# Editing an antibody Fv against an ArsR family regulator

The target is an ArsR family transcriptional regulator from Bacillota.

Target sequence: MKDIWGALADPTRREILTMLQSRDMTAGEITDCFEISGATVSHHLKILREAGLVTAVKEKQTITYSLNTTVLQDFMKNISSFLGRKESGNEE

Starting Fv, numbered sequentially along each chain: VH: QVQLVQSGAEVKKPGASVKVSCKAFGYTFDSKMIHWVRQAPGQGLEWVGWIIAISGSTNYAQKFQGRVTMTRDTSISTAYMELSRLRSDDTAVYYCARGSDGDYWRMIWGQGTMVTVSS VL: DIQMTQSPSSVSASVGDRVTIACRASESIGDNLNWYQQRPGKAPQLLIYAASNLASGVPSRFSGSGSGTDFTLTINSLQPEDFATYYCQQSDFLSMTFGGGTKLEIK

Structure prediction before any mutation:
């Protein structure tokens, strides 16, 4: 089961997503930007991937991560629908 | 070769602002973050903040929140640190430093910029 | 911000001695701790990253250990070029702080 809310709660994971808006990146490239251990970065990427917020593509010996814009757009649509429904639900 | 070249020394009065530049050579500028670290004469190293070149995201040490602004211009491979409302205890050498390559985390440091704040 | 407490603030030692420098974080930082060497008039240079990994080109007489809050840099068989100031440094997305430094002086 995807836990998008849990995945977005961590500021490191939010910054990873922000960087991926600029371009696709390998785990090594992401690690370089934070200067924290590669194991820590791999843990965050696993959480993001399991939530469906990033996708991973293997090319030869390299894994490249991309933002999953469809999942994010669907998530934002759900939030927008909730707010619209809340505002219109007072009318009969 | 990989190199960070900083702007020259500055002498400022209390209450003024200073903006230090850091131009990168020899690598893809937006592939690494840039740290700013200062060292007052005879004192230890003090982290000021970082900027992630690709996103423009910044994070500042709590001591400098509200007084420091870090920016970058990717078109000229240059990072900037601006410190406002200067005090005499801001007198220090200010370094920019690029994050390490790969798993070895070898940082590349600029030559430093002396900022002197005096009346 | 995480506070990094380094001890001792200075050490006098002789060539060939074994020296241990301690660093304590105010909260757990996992293995996100680096050690730097700074010679007078020079920029700092990385010695140890991720608590225990030697940076490229660093002699094997340097070693790092610890995790969580308590970390140690050990220098076995001091050489003349090892007389410098040593800093621990935590790195975390939200903060990045240095210890106060340990000055290693010739006895």
């Amino acid at each position: 089961m995807k836990d998008i809310w849990g995945a977005l709660a961590d500021p490191t994971r939010r910054e990873i997503l922000t960087m991926l808006q600029s371009r696709d990146m390998t785990a090594g490239e992401i690690t370089d930007c934070f200067e924290i251990s590669g194991a820590t970065v791999s843990h965050h990427l696993k959480i993001l991937r399991e939530a469906g917020l990033v996708t991973a593509v293997k090319e030869k010996q390299t894994i490249t991560y991309s933002l999953n814009t469809t999942v994010l757009q669907d998530f934002m649509k759900n939030i927008s629908s909730f707010l619209g429904r809340k505002e219109s639900g007072n009318e009969e | 070769q990989v190199q960070l070249v900083q702007s020259g020394a500055e002498v400022k009065k209390p209450g003024a602002s200073v903006k230090v530049s850091c131009k990168a050579f020899g690598y893809t500028f937006d592939s690494k973050m840039i740290h700013w670290v200062r060292q007052a004469p005879g004192q230890g190293l003090e982290w000021v903040g970082w900027i992630i070149a690709i996103s423009g995201s910044t994070n500042y040490a709590q001591k400098f929140q509200g007084r420091v602004t870090m920016t970058r211009d990717t078109s000229i491979s240059t990072a900037y640190m601006e410190l406002s409302r200067l005090r005499s205890d801001d007198t220090a050498v200010y370094y920019c430093a690029r994050g390490s390559d790969g798993d070895y985390w070898r940082m590349i440091w600029g030559q430093g910029t002396m900022v002197t704040v005096s009346s | 911000d995480i506070q990094m407490t380094q001890s001792p603030s200075s050490v006098s030692a002789s060539v060939g001695d074994r020296v241990t420098i301690a660093c304590r974080a105010s909260e757990s930082i996992g293995d996100n701790l680096n050690w730097y060497q700074q010679r007078p008039g020079k920029a700092p240079q990385l010695l140890i990253y991720a608590a225990s990994n030697l940076a490229s080109g660093v002699p094997s007489r340097f070693s790092g250990s610890g995790s969580g809050t308590d970390f140690t840099l050990t220098i076995n068989s001091l050489q003349p070029e090892d007389f410098a100031t040593y800093y621990c440094q935590q790195s975390d997305f939200l903060s990045m702080t240095f210890g106060g430094g340990t000055k290693l002086e010739i006895k």

Every structure and binding effect described here is computed, and none has been measured.

## Trial 1

With heavy-chain A53L/W105Y and light-chain L94G, the predicted interface is far worse than that of the starting design, which remains the template. There, light-chain L94 rests against target P11, heavy-chain W105 grazes target T31, and heavy-chain A53 has no steady partner. Glycine would remove the leucine's packing, but the variant cannot be placed reliably, so the cause stays open.

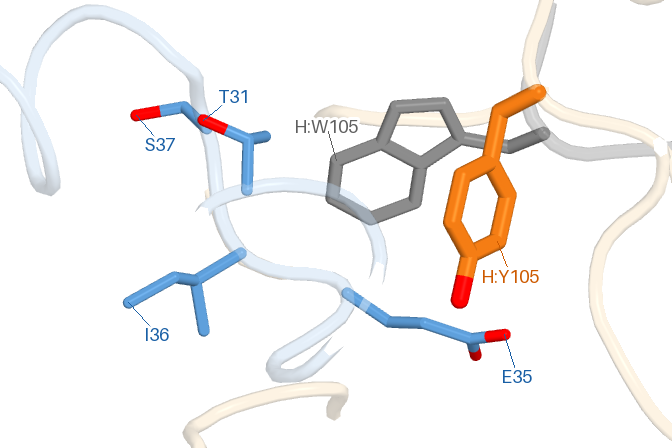
Heavy-chain W105Y overlaid on the template pose near target T31, E35, I36 and S37, with the old side chain gray, the new one orange and target residues blue. The close-ups each come from a single predicted structure, whose polar contacts are dashed; the text counts only contacts that most of the models share.

## Trial 2

The heavy-chain G99R variant is predicted to bind about as well as the template. Glycine only brushes target E35, whereas arginine hydrogen-bonds to the backbone of target T31, D32 and F34 and forms a salt bridge with target D32. Heavy-chain D30 also pairs with target R23. The cost of desolvating and ordering arginine may offset these gains, and the edit is set aside.

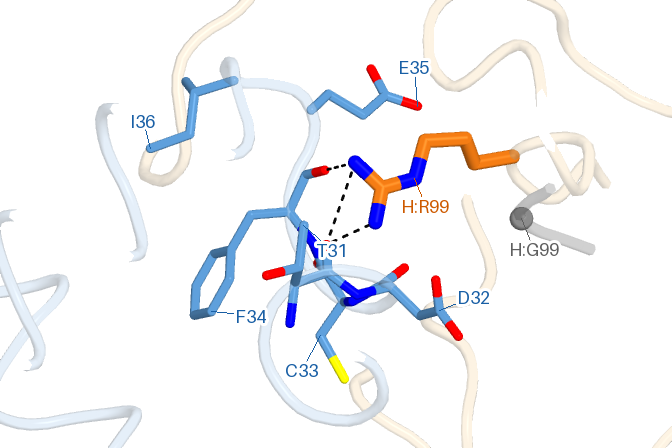
Heavy-chain G99R beside the target stretch from T31 to I36.

## Trial 3

The model suggests that heavy-chain D30E/I52H with light-chain N32F/L94I leaves affinity far lower. In the template, heavy-chain I52 lies against target E15 and M19, and light-chain N32 hydrogen-bonds to the backbone of target S37. Histidine is more polar than isoleucine, and a phenylalanine side chain cannot make that hydrogen bond. Either could matter, but no dependable pose emerges, and the template stays.

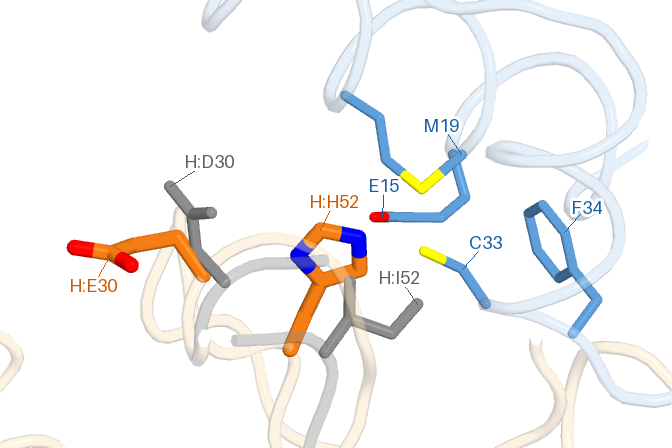
Heavy-chain I52H/D30E overlaid on the template pose, with target E15, M19, C33 and F34.

## Trial 4

Heavy-chain S31M/I52L with light-chain D31N is predicted to destabilize the complex, and is dropped. Heavy-chain S31 and light-chain D31 only skim the target in the template. Leucine keeps the hydrophobicity of heavy-chain I52 but branches differently, which might disturb the fit against target E15 and M19. The variant's placement is too uncertain to confirm this.

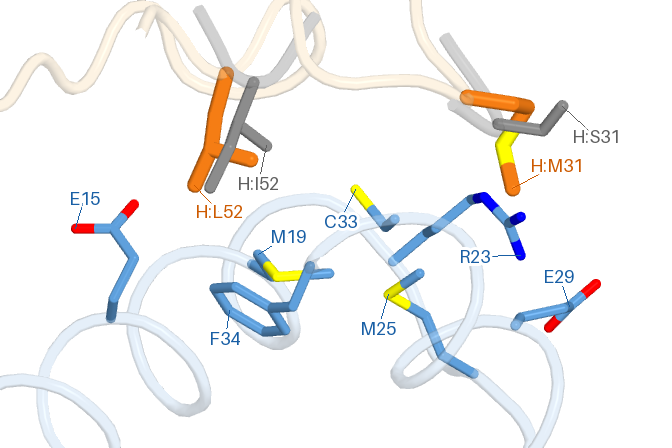
Heavy-chain I52L/S31M with target residues including E15, M19, R23 and C33.

## Trial 5

For heavy-chain S57Y with light-chain N32Q/F93W/L94I, the computed interface is far poorer, so the template stands. Heavy-chain S57 originally hydrogen-bonds to target E15, while light-chain F93 covers target P11, T12, E15 and F34. Enlarging both could crowd the space around target E15, although no trustworthy pose is available to test that idea.

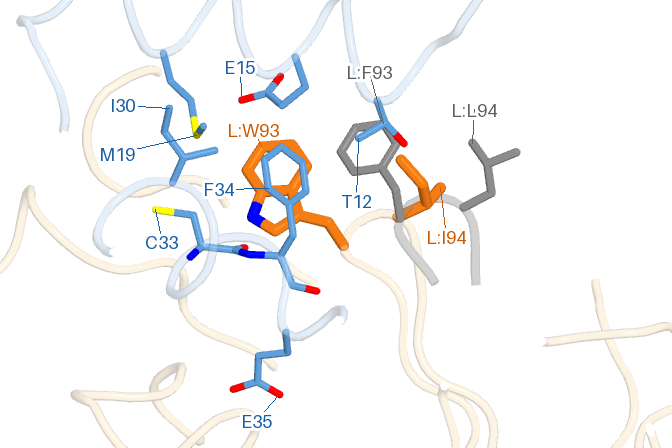
Light-chain F93W/L94I overlaid on the template pose, with target residues including T12, E15 and F34.

## Trial 6

The light-chain F93T variant is expected to bind worse, and is discarded. Its new contacts are unresolved, but a small, polar threonine probably cannot replace the ring's broad contact with target P11, T12, E15 and F34. Because the edit comes alone, the loss can be assigned to this position.

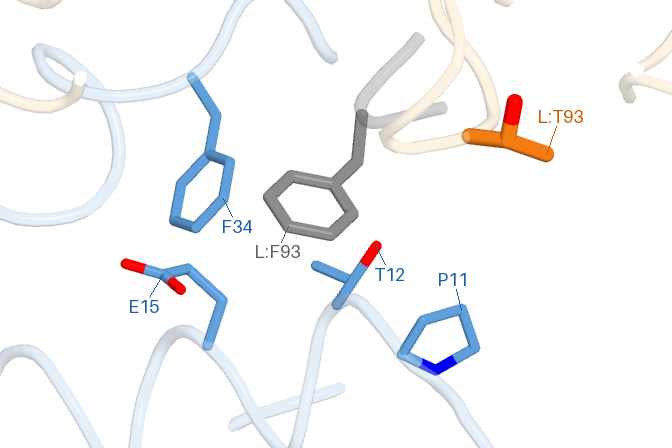
Light-chain F93T with target P11, T12, E15 and F34.

## Trial 7

The model suggests that heavy-chain K32R raises affinity, and this variant becomes the template. Both lysine and arginine lie against target D32 and form a salt bridge with it, though arginine's flat guanidinium group may offer better geometry. Nearby, target E35 gains packing from heavy-chain M33 and a hydrogen bond from the backbone of heavy-chain G99, while its own backbone loses a bond to light-chain S91. That rearrangement may contribute too.

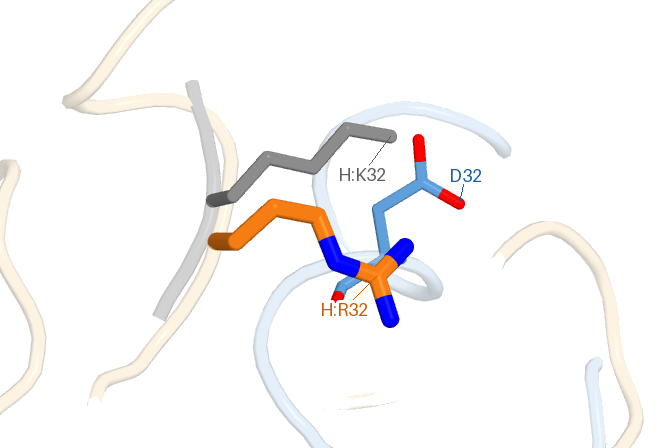
Heavy-chain K32R beside target D32.

## Trial 8

Heavy-chain S31G/I54P/G99R greatly destabilizes the modelled complex, and is not kept. In the template, heavy-chain I54 nestles against target M19, S22, R23 and M25, and its backbone hydrogen-bonds to target S22. Proline lacks an amide hydrogen and constrains the loop, making it a plausible culprit. With the edits combined and the pose uncertain, that remains an inference.

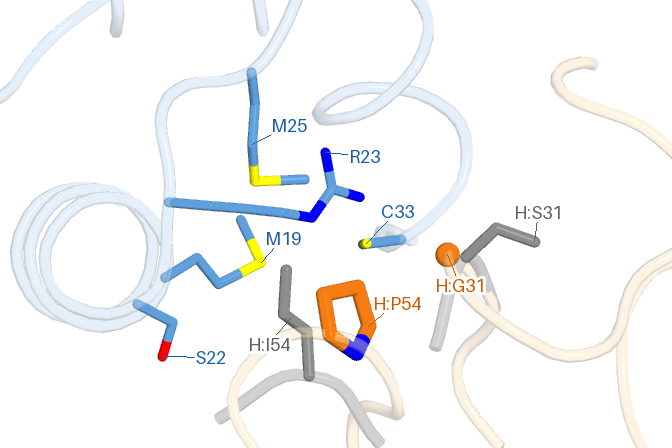
Heavy-chain I54P/S31G with target M19, S22, R23, M25 and C33.

## Trial 9

With heavy-chain M33K/S55N and light-chain L94V, the predicted interface is far worse, and the template is retained. Before the edits, heavy-chain M33 contacts target F34 and E35, heavy-chain S55 hydrogen-bonds to target E15, and light-chain L94 meets target P11. The variant has no reliable placement, but a charge beside target F34 or a bulkier group at target E15 could be costly.

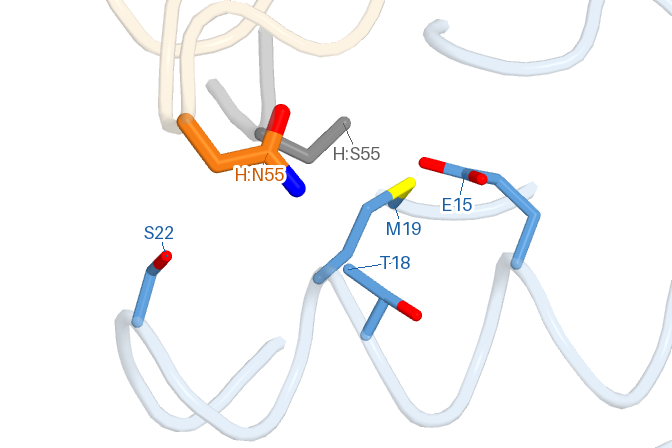
Heavy-chain S55N with target E15, T18, M19 and S22.

## Trial 10

The heavy-chain G99R variant, now built on heavy-chain K32R, is predicted to bind about as well as the template. Glycine's backbone hydrogen bond to target E35 gives way to arginine packing against the same residue. This looks like an even exchange, and the template is unchanged.

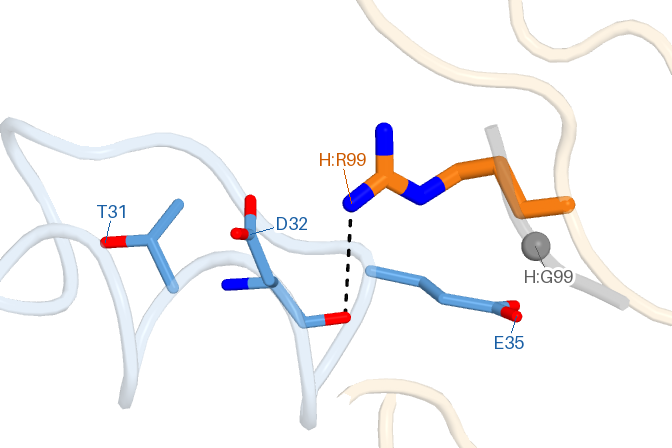
Heavy-chain G99R with target T31, D32 and E35.

## Trial 11

The model suggests that heavy-chain I52M/G99R with light-chain D31S/N34R leaves affinity higher, and all these edits enter the template. Heavy-chain M52 keeps isoleucine's contacts with target E15 and M19 and extends to target C33 and F34, as suits a longer, flexible hydrophobic side chain. Heavy-chain R99 trades glycine's bond to target E35 for hydrogen bonds to the backbone of target T31 and F34.

Light-chain R34 reaches the backbone of target E35, where asparagine made no steady contact, while light-chain S31 stays unengaged. Heavy-chain Y104 and M107 also gain contacts along this target loop, though heavy-chain M33 loses target E35. Since G99R alone is neutral, the gain probably needs at least one of its companions.

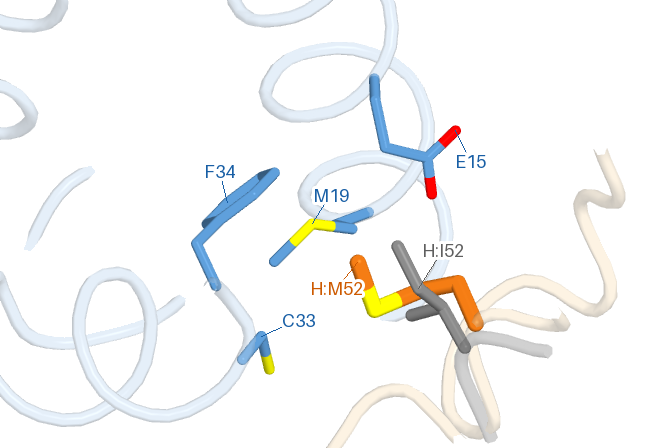
Heavy-chain I52M with target E15, M19, C33 and F34.

## Trial 12

Heavy-chain D103S/W105R/M107L with light-chain R34N is predicted to destabilize the complex, so the template holds. Heavy-chain R105 gains a hydrogen bond to the backbone of target I36. However, the light-chain reversion removes the bond to the backbone of target E35, heavy-chain L107 scarcely reaches that glutamate, and heavy-chain Y104 loses it. Contacts with target D32 also thin out. Together, these losses seem to outweigh the new bond.

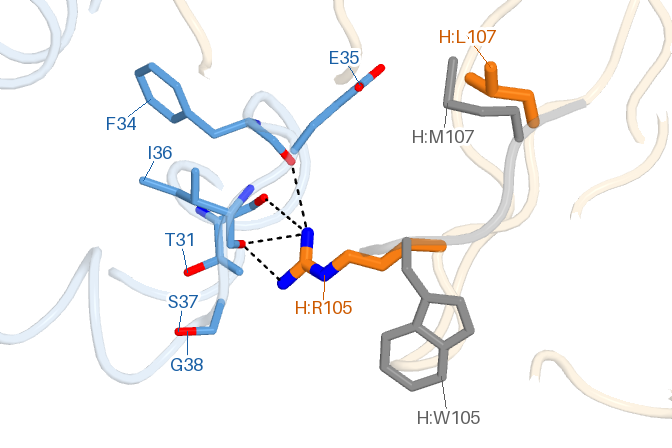
Heavy-chain W105R/M107L with target T31 and the stretch from F34 to G38.

## Trial 13

For light-chain G30D, the computed interface is about equal to the template's. Neither glycine nor aspartate makes steady contact with the target, which probably explains why the added charge matters little. The edit is not carried forward.

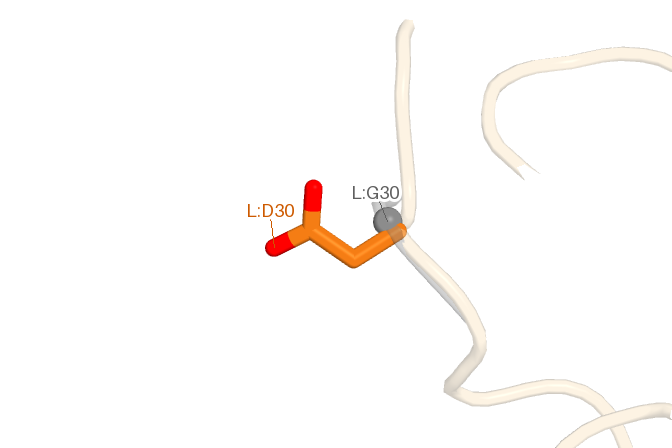
Light-chain G30D, with no target residue near enough to be drawn.

## Trial 14

The heavy-chain S55K variant is expected to bind far worse, and is rejected. Serine hydrogen-bonds to target E15 while sitting against target M19. Lysine might seem a natural partner for glutamate, yet the variant finds no convincing pose. The likely lesson is that this site has room for a short hydroxyl side chain but not a long, charged one.

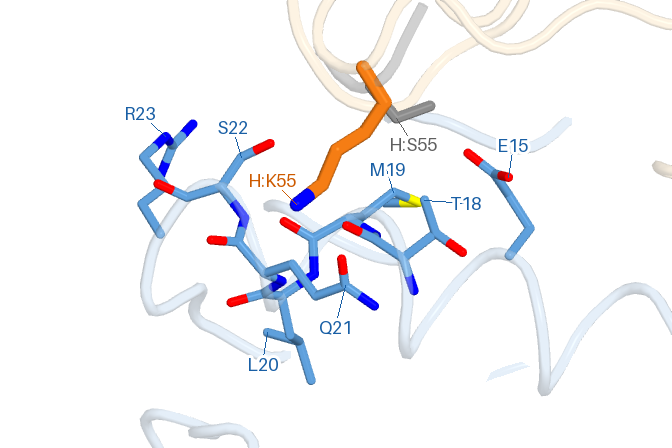
Heavy-chain S55K overlaid on the template pose, with target residues including E15, T18, M19 and S22.

## Trial 15

The model suggests that heavy-chain S31R/S100G with light-chain M96Y increases affinity, making this the new template. Where serine only brushes target D32 and C33, heavy-chain R31 forms a salt bridge with target E29 and a backbone-to-backbone hydrogen bond with target C33, despite approaching the like charge of target R23.

Heavy-chain position 100 has no steady contact before or after, and light-chain position 96 still only grazes target E35. Elsewhere, light-chain R34 and L94 gain packing against target E35 and F34 respectively, while heavy-chain R99 and Y104 lose some. The salt bridge is an attractive explanation, but no variant isolates it.

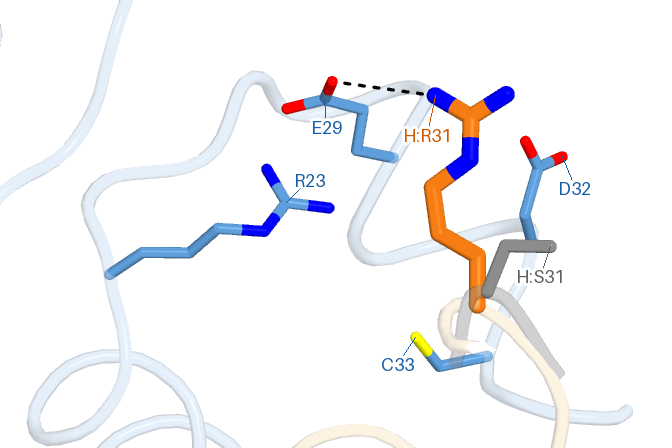
Heavy-chain S31R with target R23, E29, D32 and C33.

## Trial 16

Heavy-chain R32H/M33Y/S55H with light-chain R34K strongly destabilizes the modelled complex, and the template stays. Every replaced residue has a polar contact: heavy-chain R32 with target D32, the heavy-chain M33 backbone with target C33, heavy-chain S55 with target E15, and light-chain R34 with target E35. Mostly neutral histidine would weaken the salt bridge to target D32, and the new rings may crowd the site. Without a credible pose, these effects cannot be separated.

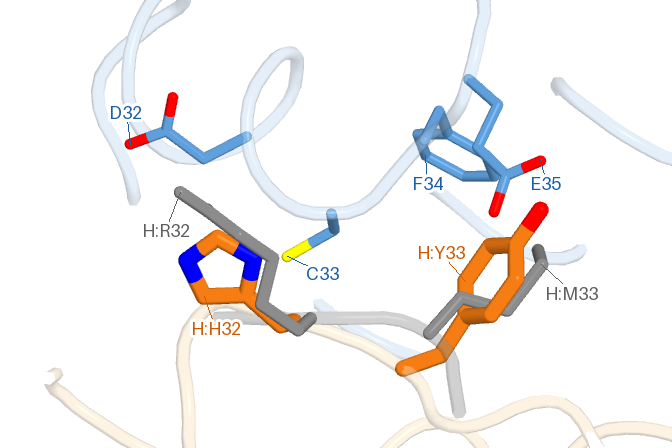
Heavy-chain M33Y/R32H overlaid on the template pose, with target D32, C33, F34 and E35.

## Trial 17

With light-chain F93W, the predicted interface roughly matches the template's, and the edit is not adopted. Phenylalanine here contacts target P11. Tryptophan also reaches target T12, E15, F34 and I36 and hydrogen-bonds to target T12, but heavy-chain M107 loses its contact with target E35. The gains and the loss may cancel.

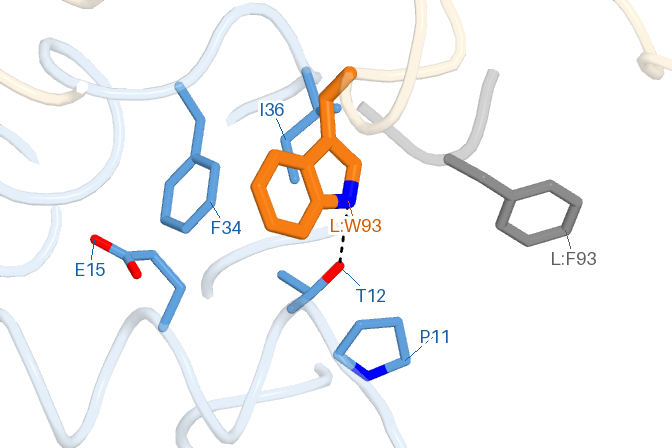
Light-chain F93W with target P11, T12, E15, F34 and I36, the template overlaid on the variant's pose.

## The best design

The Trial 15 variant is the best overall, with predicted binding far better than the starting design's and a moderately confident modelled interface. It carries heavy-chain S31R/K32R/I52M/G99R/S100G and light-chain D31S/N34R/M96Y.

Final sequence: VH: QVQLVQSGAEVKKPGASVKVSCKAFGYTFDRRMIHWVRQAPGQGLEWVGWIMAISGSTNYAQKFQGRVTMTRDTSISTAYMELSRLRSDDTAVYYCARRGDGDYWRMIWGQGTMVTVSS VL: DIQMTQSPSSVSASVGDRVTIACRASESIGSNLRWYQQRPGKAPQLLIYAASNLASGVPSRFSGSGSGTDFTLTINSLQPEDFATYYCQQSDFLSYTFGGGTKLEIK

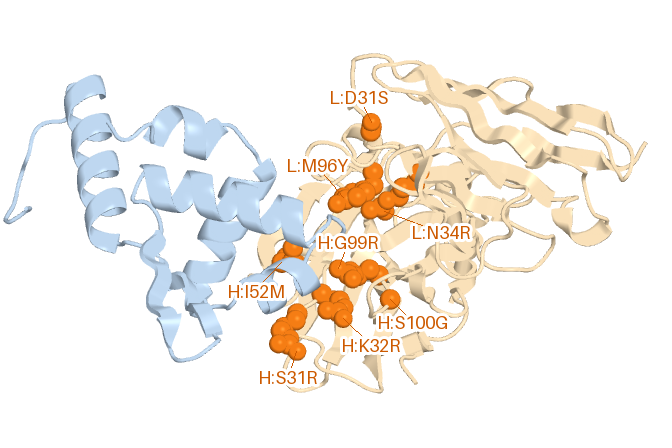
The final complex, with the target pale blue, the binder pale orange and side chains that differ from the start as orange spheres.

## What this target wants from a binder

The predictions favor arginines facing the target's acidic helix and the loop after it: heavy-chain R31 at target E29, heavy-chain R32 at target D32, and light-chain R34 at target E35. Heavy-chain R99 hydrogen-bonds to the neighboring target backbone, and heavy-chain H35, W105 and M107 surround target E35. Only heavy-chain K32R improves predicted binding as a lone edit, while the other retained edits are supported in combination.

Around target M19 and F34, the predictions favor hydrophobic side chains, as in heavy-chain M52 and I54. Target E15 is served by small hydrogen-bond donors, heavy-chain S55 and S57. Near target P11, the favored arrangement is light-chain L94 beside an aromatic residue at light-chain position 93, either phenylalanine or tryptophan.

The clearest things to avoid are lysine at heavy-chain position 55 and threonine at light-chain position 93. Proline at heavy-chain position 54, other large residues at heavy-chain position 55 and lost contacts with target E35 are also suspect, on evidence from combined edits. Extra contacts or an opposite charge do not by themselves ensure better predicted binding, so each side chain should fit the available space and preserve its neighbors' contacts.